The site on 5-formyltetrahydrofolate cyclo-ligase from Bacillota posed a mixed chemical problem. Nonpolar side chains on a helix and nearby loops lay beside several carboxylates, so a binder had to cover greasy surface without stranding charges away from water. The binder was a helical miniprotein of 64 residues. All structures here were computed, and every effect on binding is a prediction rather than a measurement.

Target sequence: MNKIEARKYAKAQISKMSSAQKEWASGAIADALSGLFEFAHAPKVFVYLGTDAEPNTEEIVGLALMLEKVVCVPRVCGEDMKAIAISPFTNFKTNKWGILEPVGSHSVDDPTIALVPMVAFDGLKRAGHGKGYYDRYLASHDCFVIGLAFDCQQVEGLETDSFDVPLDVLVTEKRIIDASGERANPYGADMP

Starting binder sequence: MTLRERYFRRLLDAESIEEFLEVFREYAERLAESGEMSREEVIELFIVFFDVFLKRLRRRLRRR

Folding the sequences together gives this model.
Amino acid sequence: MNKIEARKYAKAQISKMSSAQKEWASGAIADALSGLFEFAHAPKVFVYLGTDAEPNTEEIVGLALMLEKVVCVPRVCGEDMKAIAISPFTNFKTNKWGILEPVGSHSVDDPTIALVPMVAFDGLKRAGHGKGYYDRYLASHDCFVIGLAFDCQQVEGLETDSFDVPLDVLVTEKRIIDASGERANPYGADMP
Amino acid sequence: MTLRERYFRRLLDAESIEEFLEVFREYAERLAESGEMSREEVIELFIVFFDVFLKRLRRRLRRR
């Protein structure tokens, strides 16, 4: 399956999820992430601010701040993306694409982990929106890459190319996938 | 583990709204004594932490 077909399929699956299902799934992902060794021990976390088509990260950001991690979020600067530090007191503004960005300017150069979104996944392979922002960022930063996705975003036989950066771990509301295989997300049972 | 880290863990692990509010009240008194945060900053901290706590509490109650 090429990336165009994969994105089309995955977007159709996401559109079938209700707001309640997305909220529940995002909570299960947050709970699983809180117990993941690489998140729990990371002093610096780069985390996306999610759209309605992505797992919501608001709780994860709050949790990371409560754990006194350095939390940074993306700001788009031309064709590049920077990781901008935030605190509970940070003001945000909406950019020209309708995405929240922090007002402050303190860049974090070396996050320990990156929590990244996607449109589709197949194991540890991912397809983004096609702009390459995360692939370019991850190519120049040595961080542990955790993908967050709804389980329905899975496709089979996803074709990727040489500049696509794979995930180290994928977390959905149903599963946690890494190089050794997959296991159930213990918080994903009994989805309403 | 610092005093601040102990408060944050107690807030995260609170099992009721009453427990959370009591722990936060205690922490807010310490912050007032130290003077290192403004009243407005303490309020913003509360808003962020309470939101996380409520989301986690609601899921726990739905599970049993």

In the starting model, the binder's first helix lay against target Leu63, Met66 and Glu68. Its third helix ran from target Pro88 and Phe89, past Met66, to the acidic Asp31, Glu58 and Glu59. Each design was built on, and compared with, the best one so far, called the working design.

The first design carried p.Phe49Tyr, in the binder's third helix, where the phenylalanine had packed against target Met66. This variant was predicted to lose affinity, and it was set aside. The tyrosine still touched Met66, so the contacts did not explain the loss. The added hydroxyl may have been awkward to accommodate in these surroundings.

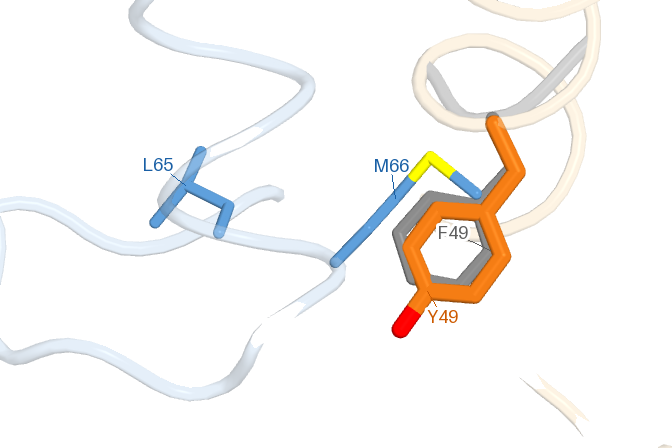
Binder p.Phe49Tyr beside target Leu65 and Met66, with the old side chain in gray, the new one in orange and target residues in blue. Only one of the repeated predictions is pictured each time, with dashes for its possible hydrogen bonds; the discussion ignores those that don't recur across predictions.

Near the end of the same helix, the binder was altered by p.Arg63Val. The arginine had formed a salt bridge with target Asp31, packed on Tyr187 and hydrogen-bonded to its backbone. The predicted grip loosened, and Arg63 stayed. Valine made no lasting contact with the target, and binder Glu44 also came away from target Phe89. A short, nonpolar side chain probably could supply neither the reach nor the charge used here.

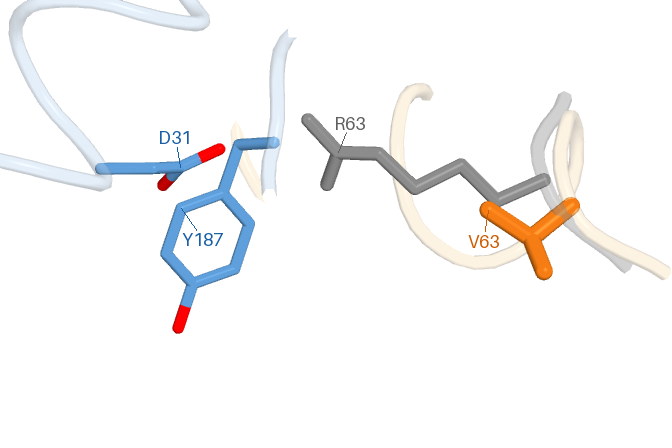
Binder p.Arg63Val with target Asp31 and Tyr187.

Binder Arg59, a turn earlier, had lain against target Gly27 and Asp31 while forming salt bridges with Asp31 and Glu59. With p.Arg59Met, the binder was predicted to grip far worse, and the mutation was dropped. The model no longer placed the binder reliably. Methionine is long and flexible but uncharged, which suggested that the attraction to the target's carboxylates mattered.

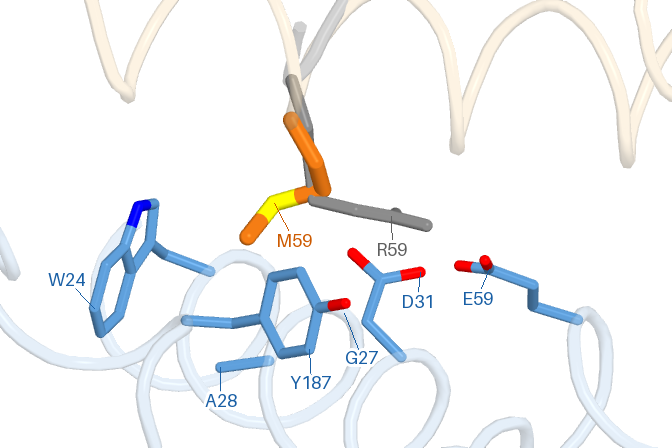
Binder p.Arg59Met with target residues including Gly27, Asp31 and Glu59.

The mutation p.Val48Leu replaced a third-helix valine that had rested on target Pro88. It pushed predicted binding upward, and this became the working design. Leucine kept Pro88 and also reached target Gly62, although binder Arg56 lost its salt bridge with target Asp31. Glycine leaves room on a helix surface, and the longer side chain probably filled some of it. Leucine also generally suits a helix better than valine.

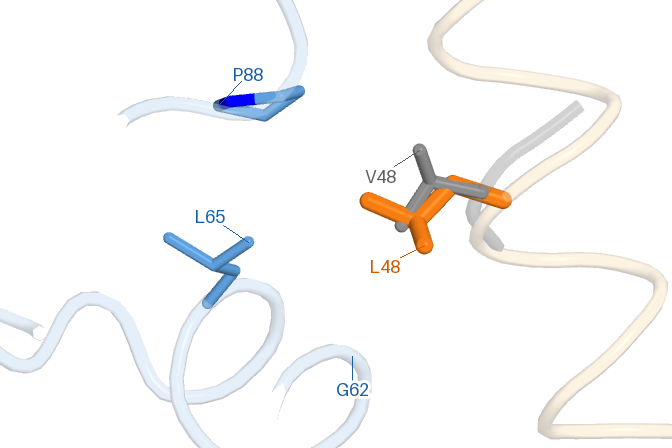
Binder p.Val48Leu with target Gly62, Leu65 and Pro88.

The next design combined p.Val52Ile and p.Arg59His in the third helix. Val52 had sat against target Gly62, Leu63 and Met66, while Arg59 had bridged Asp31 and Glu59. Given both mutations, computed binding dropped steeply, and neither was kept. No dependable bound arrangement emerged. Isoleucine might have crowded its neighbours, and histidine is shorter than arginine and mostly neutral, but this design could not separate the two effects.

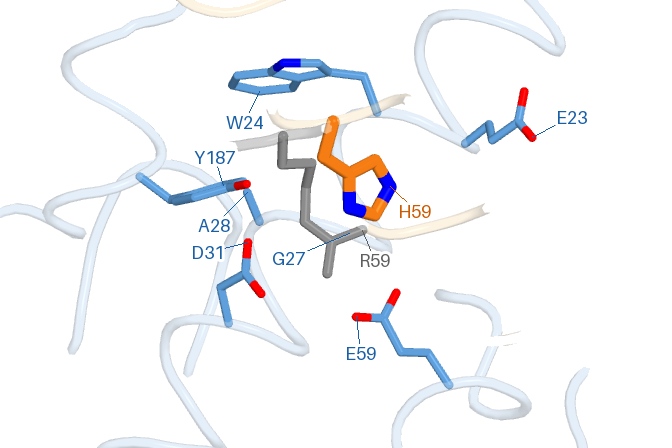
Binder p.Arg59His, one mutation of the pair, with target residues including Gly27, Asp31 and Glu59.

Aromatic rings entered at opposite ends of the third helix with p.Glu41Trp and p.Arg62Tyr. Glu41 had touched target Phe89, and Arg62 had touched target Trp24. The variant lost a great deal of predicted affinity and was discarded. Trp41 still met Phe89, and Tyr62 lay against both Trp24 and Pro192. Elsewhere, binder Arg56 regained its salt bridge with Asp31, while Val52 lost touch with target Leu63. These shifts did not readily account for so large a loss, and neither mutation could be singled out.

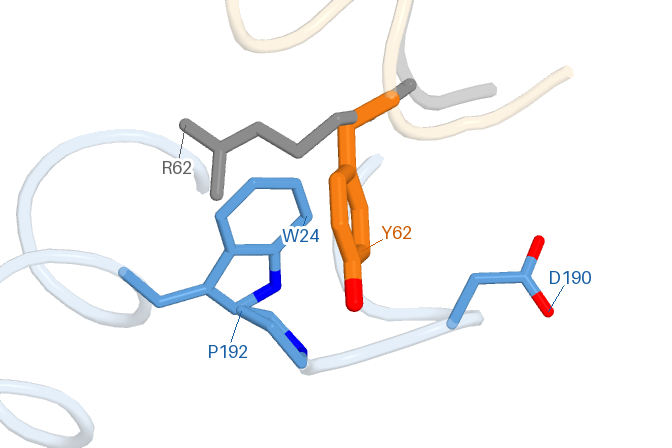
Binder p.Arg62Tyr, one mutation of the pair, with target Trp24, Asp190 and Pro192.

The binder was again altered by p.Phe49Tyr, now with Leu48 beside the ring that had packed on target Met66. Its modelled grip was thereby loosened, and the working design stood. Tyrosine retained the Met66 contact, and Leu48 additionally reached target Leu65. The contacts again offered no explanation, though the hydroxyl had no evident partner on the target.

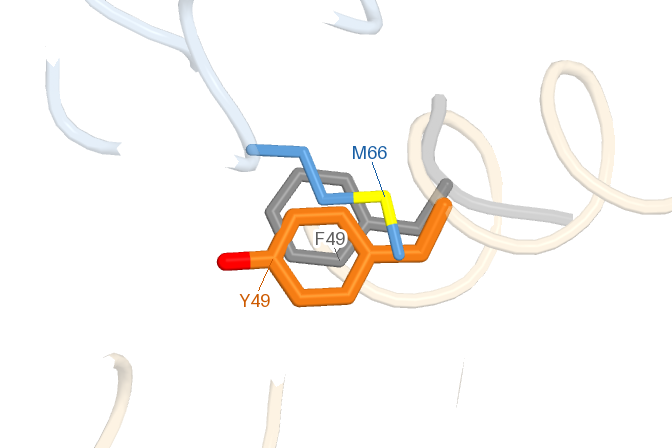
Binder p.Phe49Tyr in the Leu48 background, with target Met66.

In the binder's first helix, Phe8 had lain against target Met66 and Glu68. With p.Phe8Ile, the binder was expected to grip better, and the mutation joined Leu48 in the working design. Isoleucine touched the same residues, while Leu48 picked up target Leu65. A smaller side chain that was still nonpolar may have let the helices settle more snugly around Met66.

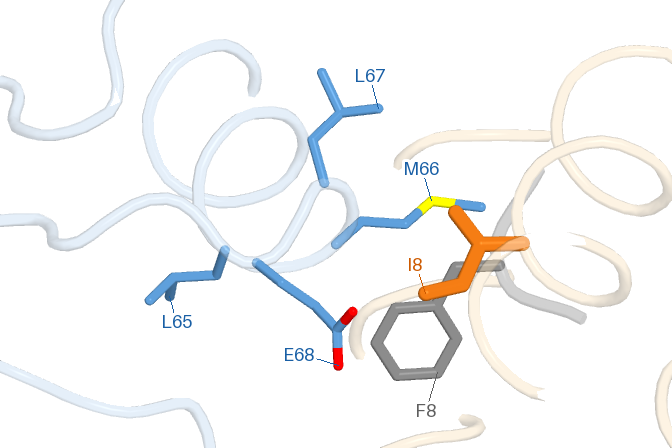
Binder p.Phe8Ile with target Leu65, Met66, Leu67 and Glu68.

The mutation p.Arg56Thr fell on a third-helix arginine that by then only grazed target Asp31, Ser34, Glu59 and Leu63. It pushed predicted binding sharply downward and was not retained. Threonine had no persistent contact with the target. Losing such faint contacts seemed too little to explain the result. Threonine is short and branches close to the backbone, so it may also have unsettled the helix.

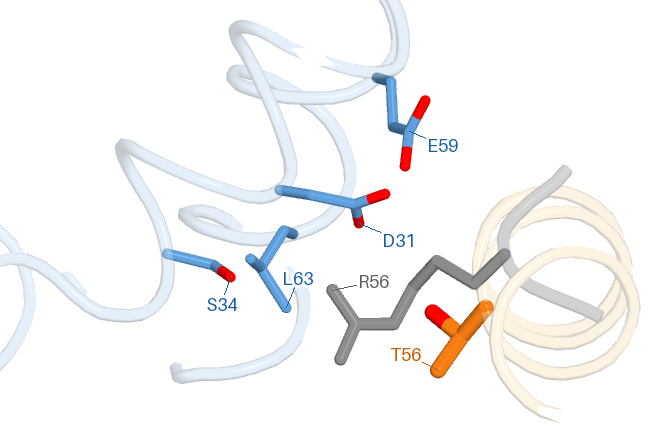
Binder p.Arg56Thr with target Asp31, Ser34, Glu59 and Leu63.

Back in the first helix, p.Ile8Glu replaced the isoleucine that had packed on target Met66 and Glu68. Given this mutation, predicted binding fell a long way, and Ile8 remained. The binder's position on the target became uncertain. A carboxylate here would probably have been partly buried against methionine and repelled by Glu68, problems that neither phenylalanine nor isoleucine faced.

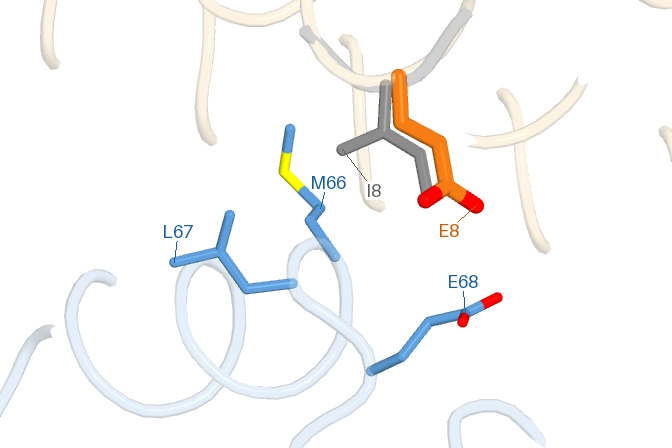
Binder p.Ile8Glu with target Met66, Leu67 and Glu68.

Another design paired p.Val52Leu with p.Arg59Gln. The valine had covered target Gly62, Leu63 and Met66, and the arginine had lain over Gly27 while pairing with Asp31 and Glu59. This variant was computed to lose much of its affinity, and both mutations were left behind. The model could not settle on a trustworthy complex. Glutamine can donate hydrogen bonds but cannot form salt bridges, a plausible cause, although leucine's share in the loss remained unknown.

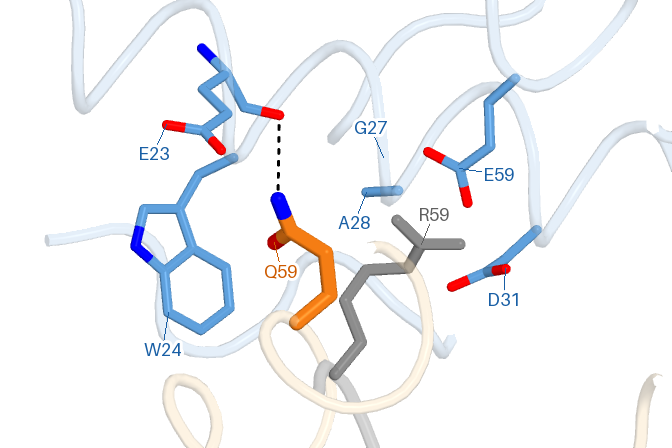
Binder p.Arg59Gln, one mutation of the pair, with target residues including Gly27, Asp31 and Glu59.

The binder was then altered by p.Arg59His alone, removing the arginine between target Asp31 and Glu59 while leaving Val52 in place. Its predicted grip was greatly loosened, so the arginine was kept. Histidine touched Gly27 and hydrogen-bonded to Asp31, but both salt bridges were gone. A new one between binder Arg58 and target Glu23 evidently did not compensate. Together with the methionine and glutamine designs, this pointed to a need for a long, positively charged side chain. It also meant that the earlier loss with Ile52 need not have come from the isoleucine.

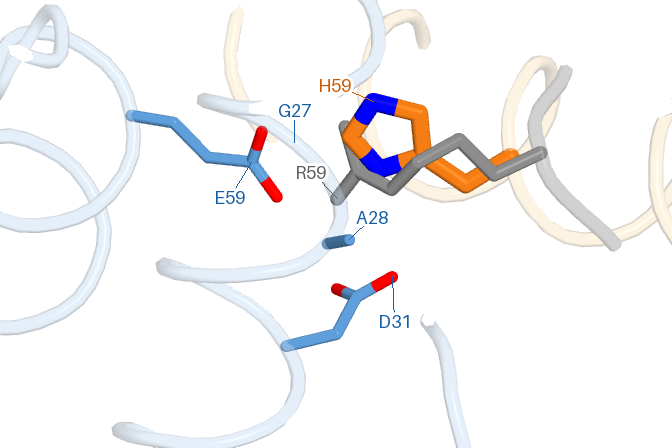
Binder p.Arg59His with target Gly27, Ala28, Asp31 and Glu59.

The following design brought together p.Leu3Glu and p.Phe49Tyr. Leu3, early in the first helix, had made no regular contact with the target, while Phe49 had packed on Met66. With the pair, the binder was predicted to grip better, and both entered the working design. Glu3 stayed clear of the target and Tyr49 stayed on Met66, so the contacts left the gain unexplained. Glutamate can stabilise the start of a helix, and Ile8, absent from the earlier tyrosine designs, may have changed how the ring fitted. Neither mutation was tested alone in this background, so the credit belonged to the pair.

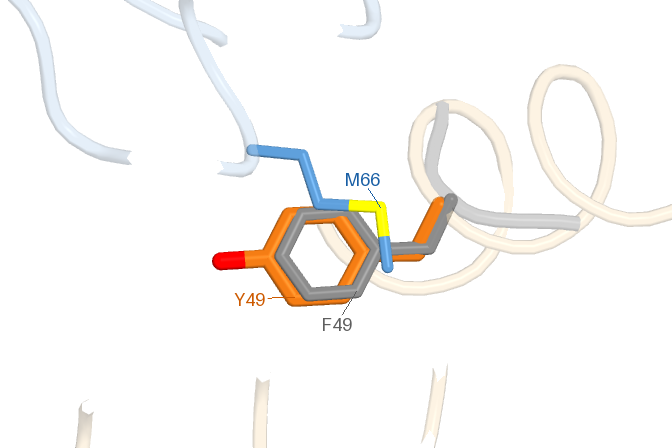
Binder p.Phe49Tyr, made together with p.Leu3Glu, beside target Met66.

The mutation p.Arg56Gln changed the arginine that had brushed target Asp31, Ser34, Glu59 and Leu63. It left predicted binding essentially where it was, and the working design kept Arg56. Glutamine lightly touched the same residues except Ser34. Positive charge therefore seemed dispensable here, and the contrast with threonine suggested that length or compatibility with a helix mattered more.

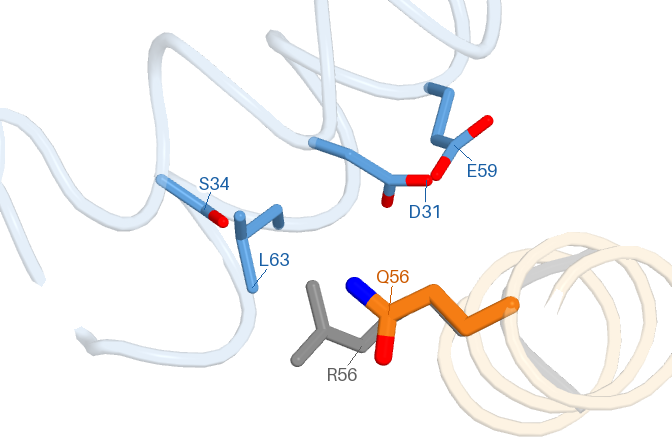
Binder p.Arg56Gln with target Asp31, Ser34, Glu59 and Leu63.

In the first helix, p.Asp13Glu lengthened an acidic residue that had no stable contact with the target. Computed binding stayed about level, and the mutation was not carried forward. Glutamate did not engage the target either, as might be expected of a conservative change outside the interface.

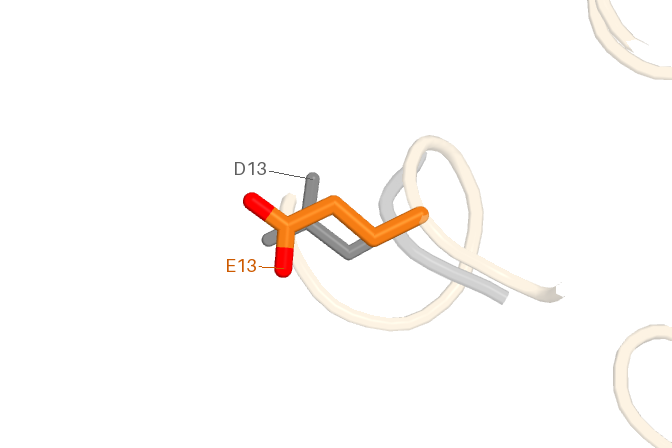
Binder p.Asp13Glu, with no target residue near enough to be drawn.

In the loop before the binder's third helix, p.Met37Tyr replaced a methionine that had leaned on target Phe89. The variant gained predicted affinity and became the working design. Tyrosine kept that contact, and binder Leu45 now touched Phe89 as well as Pro88. A rigid aromatic ring probably enclosed the target's phenylalanine better than the flexible methionine had.

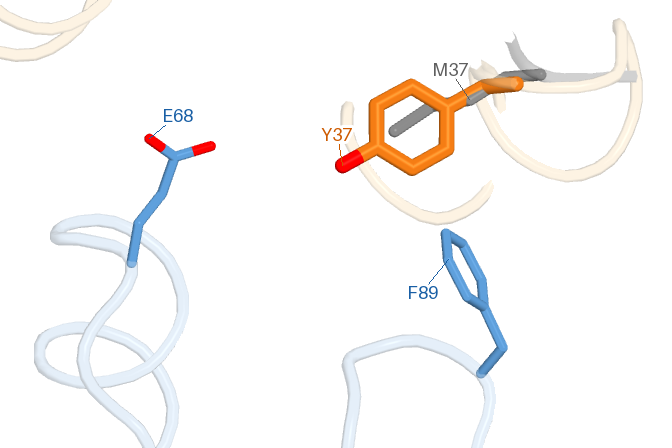
Binder p.Met37Tyr with target Glu68 and Phe89.

That design was the best overall, carrying p.Leu3Glu, p.Phe8Ile, p.Met37Tyr, p.Val48Leu and p.Phe49Tyr. It was predicted to bind far better than the starting binder, and its interface was modelled with confidence.

Final binder sequence: MTERERYIRRLLDAESIEEFLEVFREYAERLAESGEYSREEVIELFILYFDVFLKRLRRRLRRR

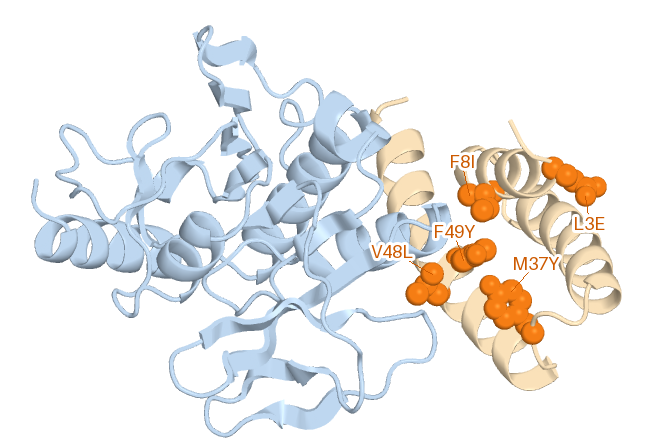
The whole final complex, with the target in pale blue, the binder in pale orange and the side chains that differ from the start as orange spheres.

For this target, the predictions favored close nonpolar packing with positive charge at one end. Binder Ile8, Leu12, Tyr49 and Val52 surrounded target Met66, with isoleucine preferred to phenylalanine at position 8. Leucine at 48 spanned target Gly62, Leu65 and Pro88, and tyrosine at 37 joined Leu45 against Phe89. At the acidic end, the predictions favored arginine at 59, paired with target Asp31 and Glu59, and at 63, against Asp31 and Tyr187. Binder position 56 accepted either arginine or glutamine.

The predictions disfavored neutral replacements for Arg59, valine at 63, threonine at 56, glutamate at 8, and the combination of Trp41 and Tyr62. Tyrosine at 49 was favored only in the company of Glu3 and Ile8. Larger side chains at 52 were tried only alongside the loss of Arg59, so valine remained the supported choice there.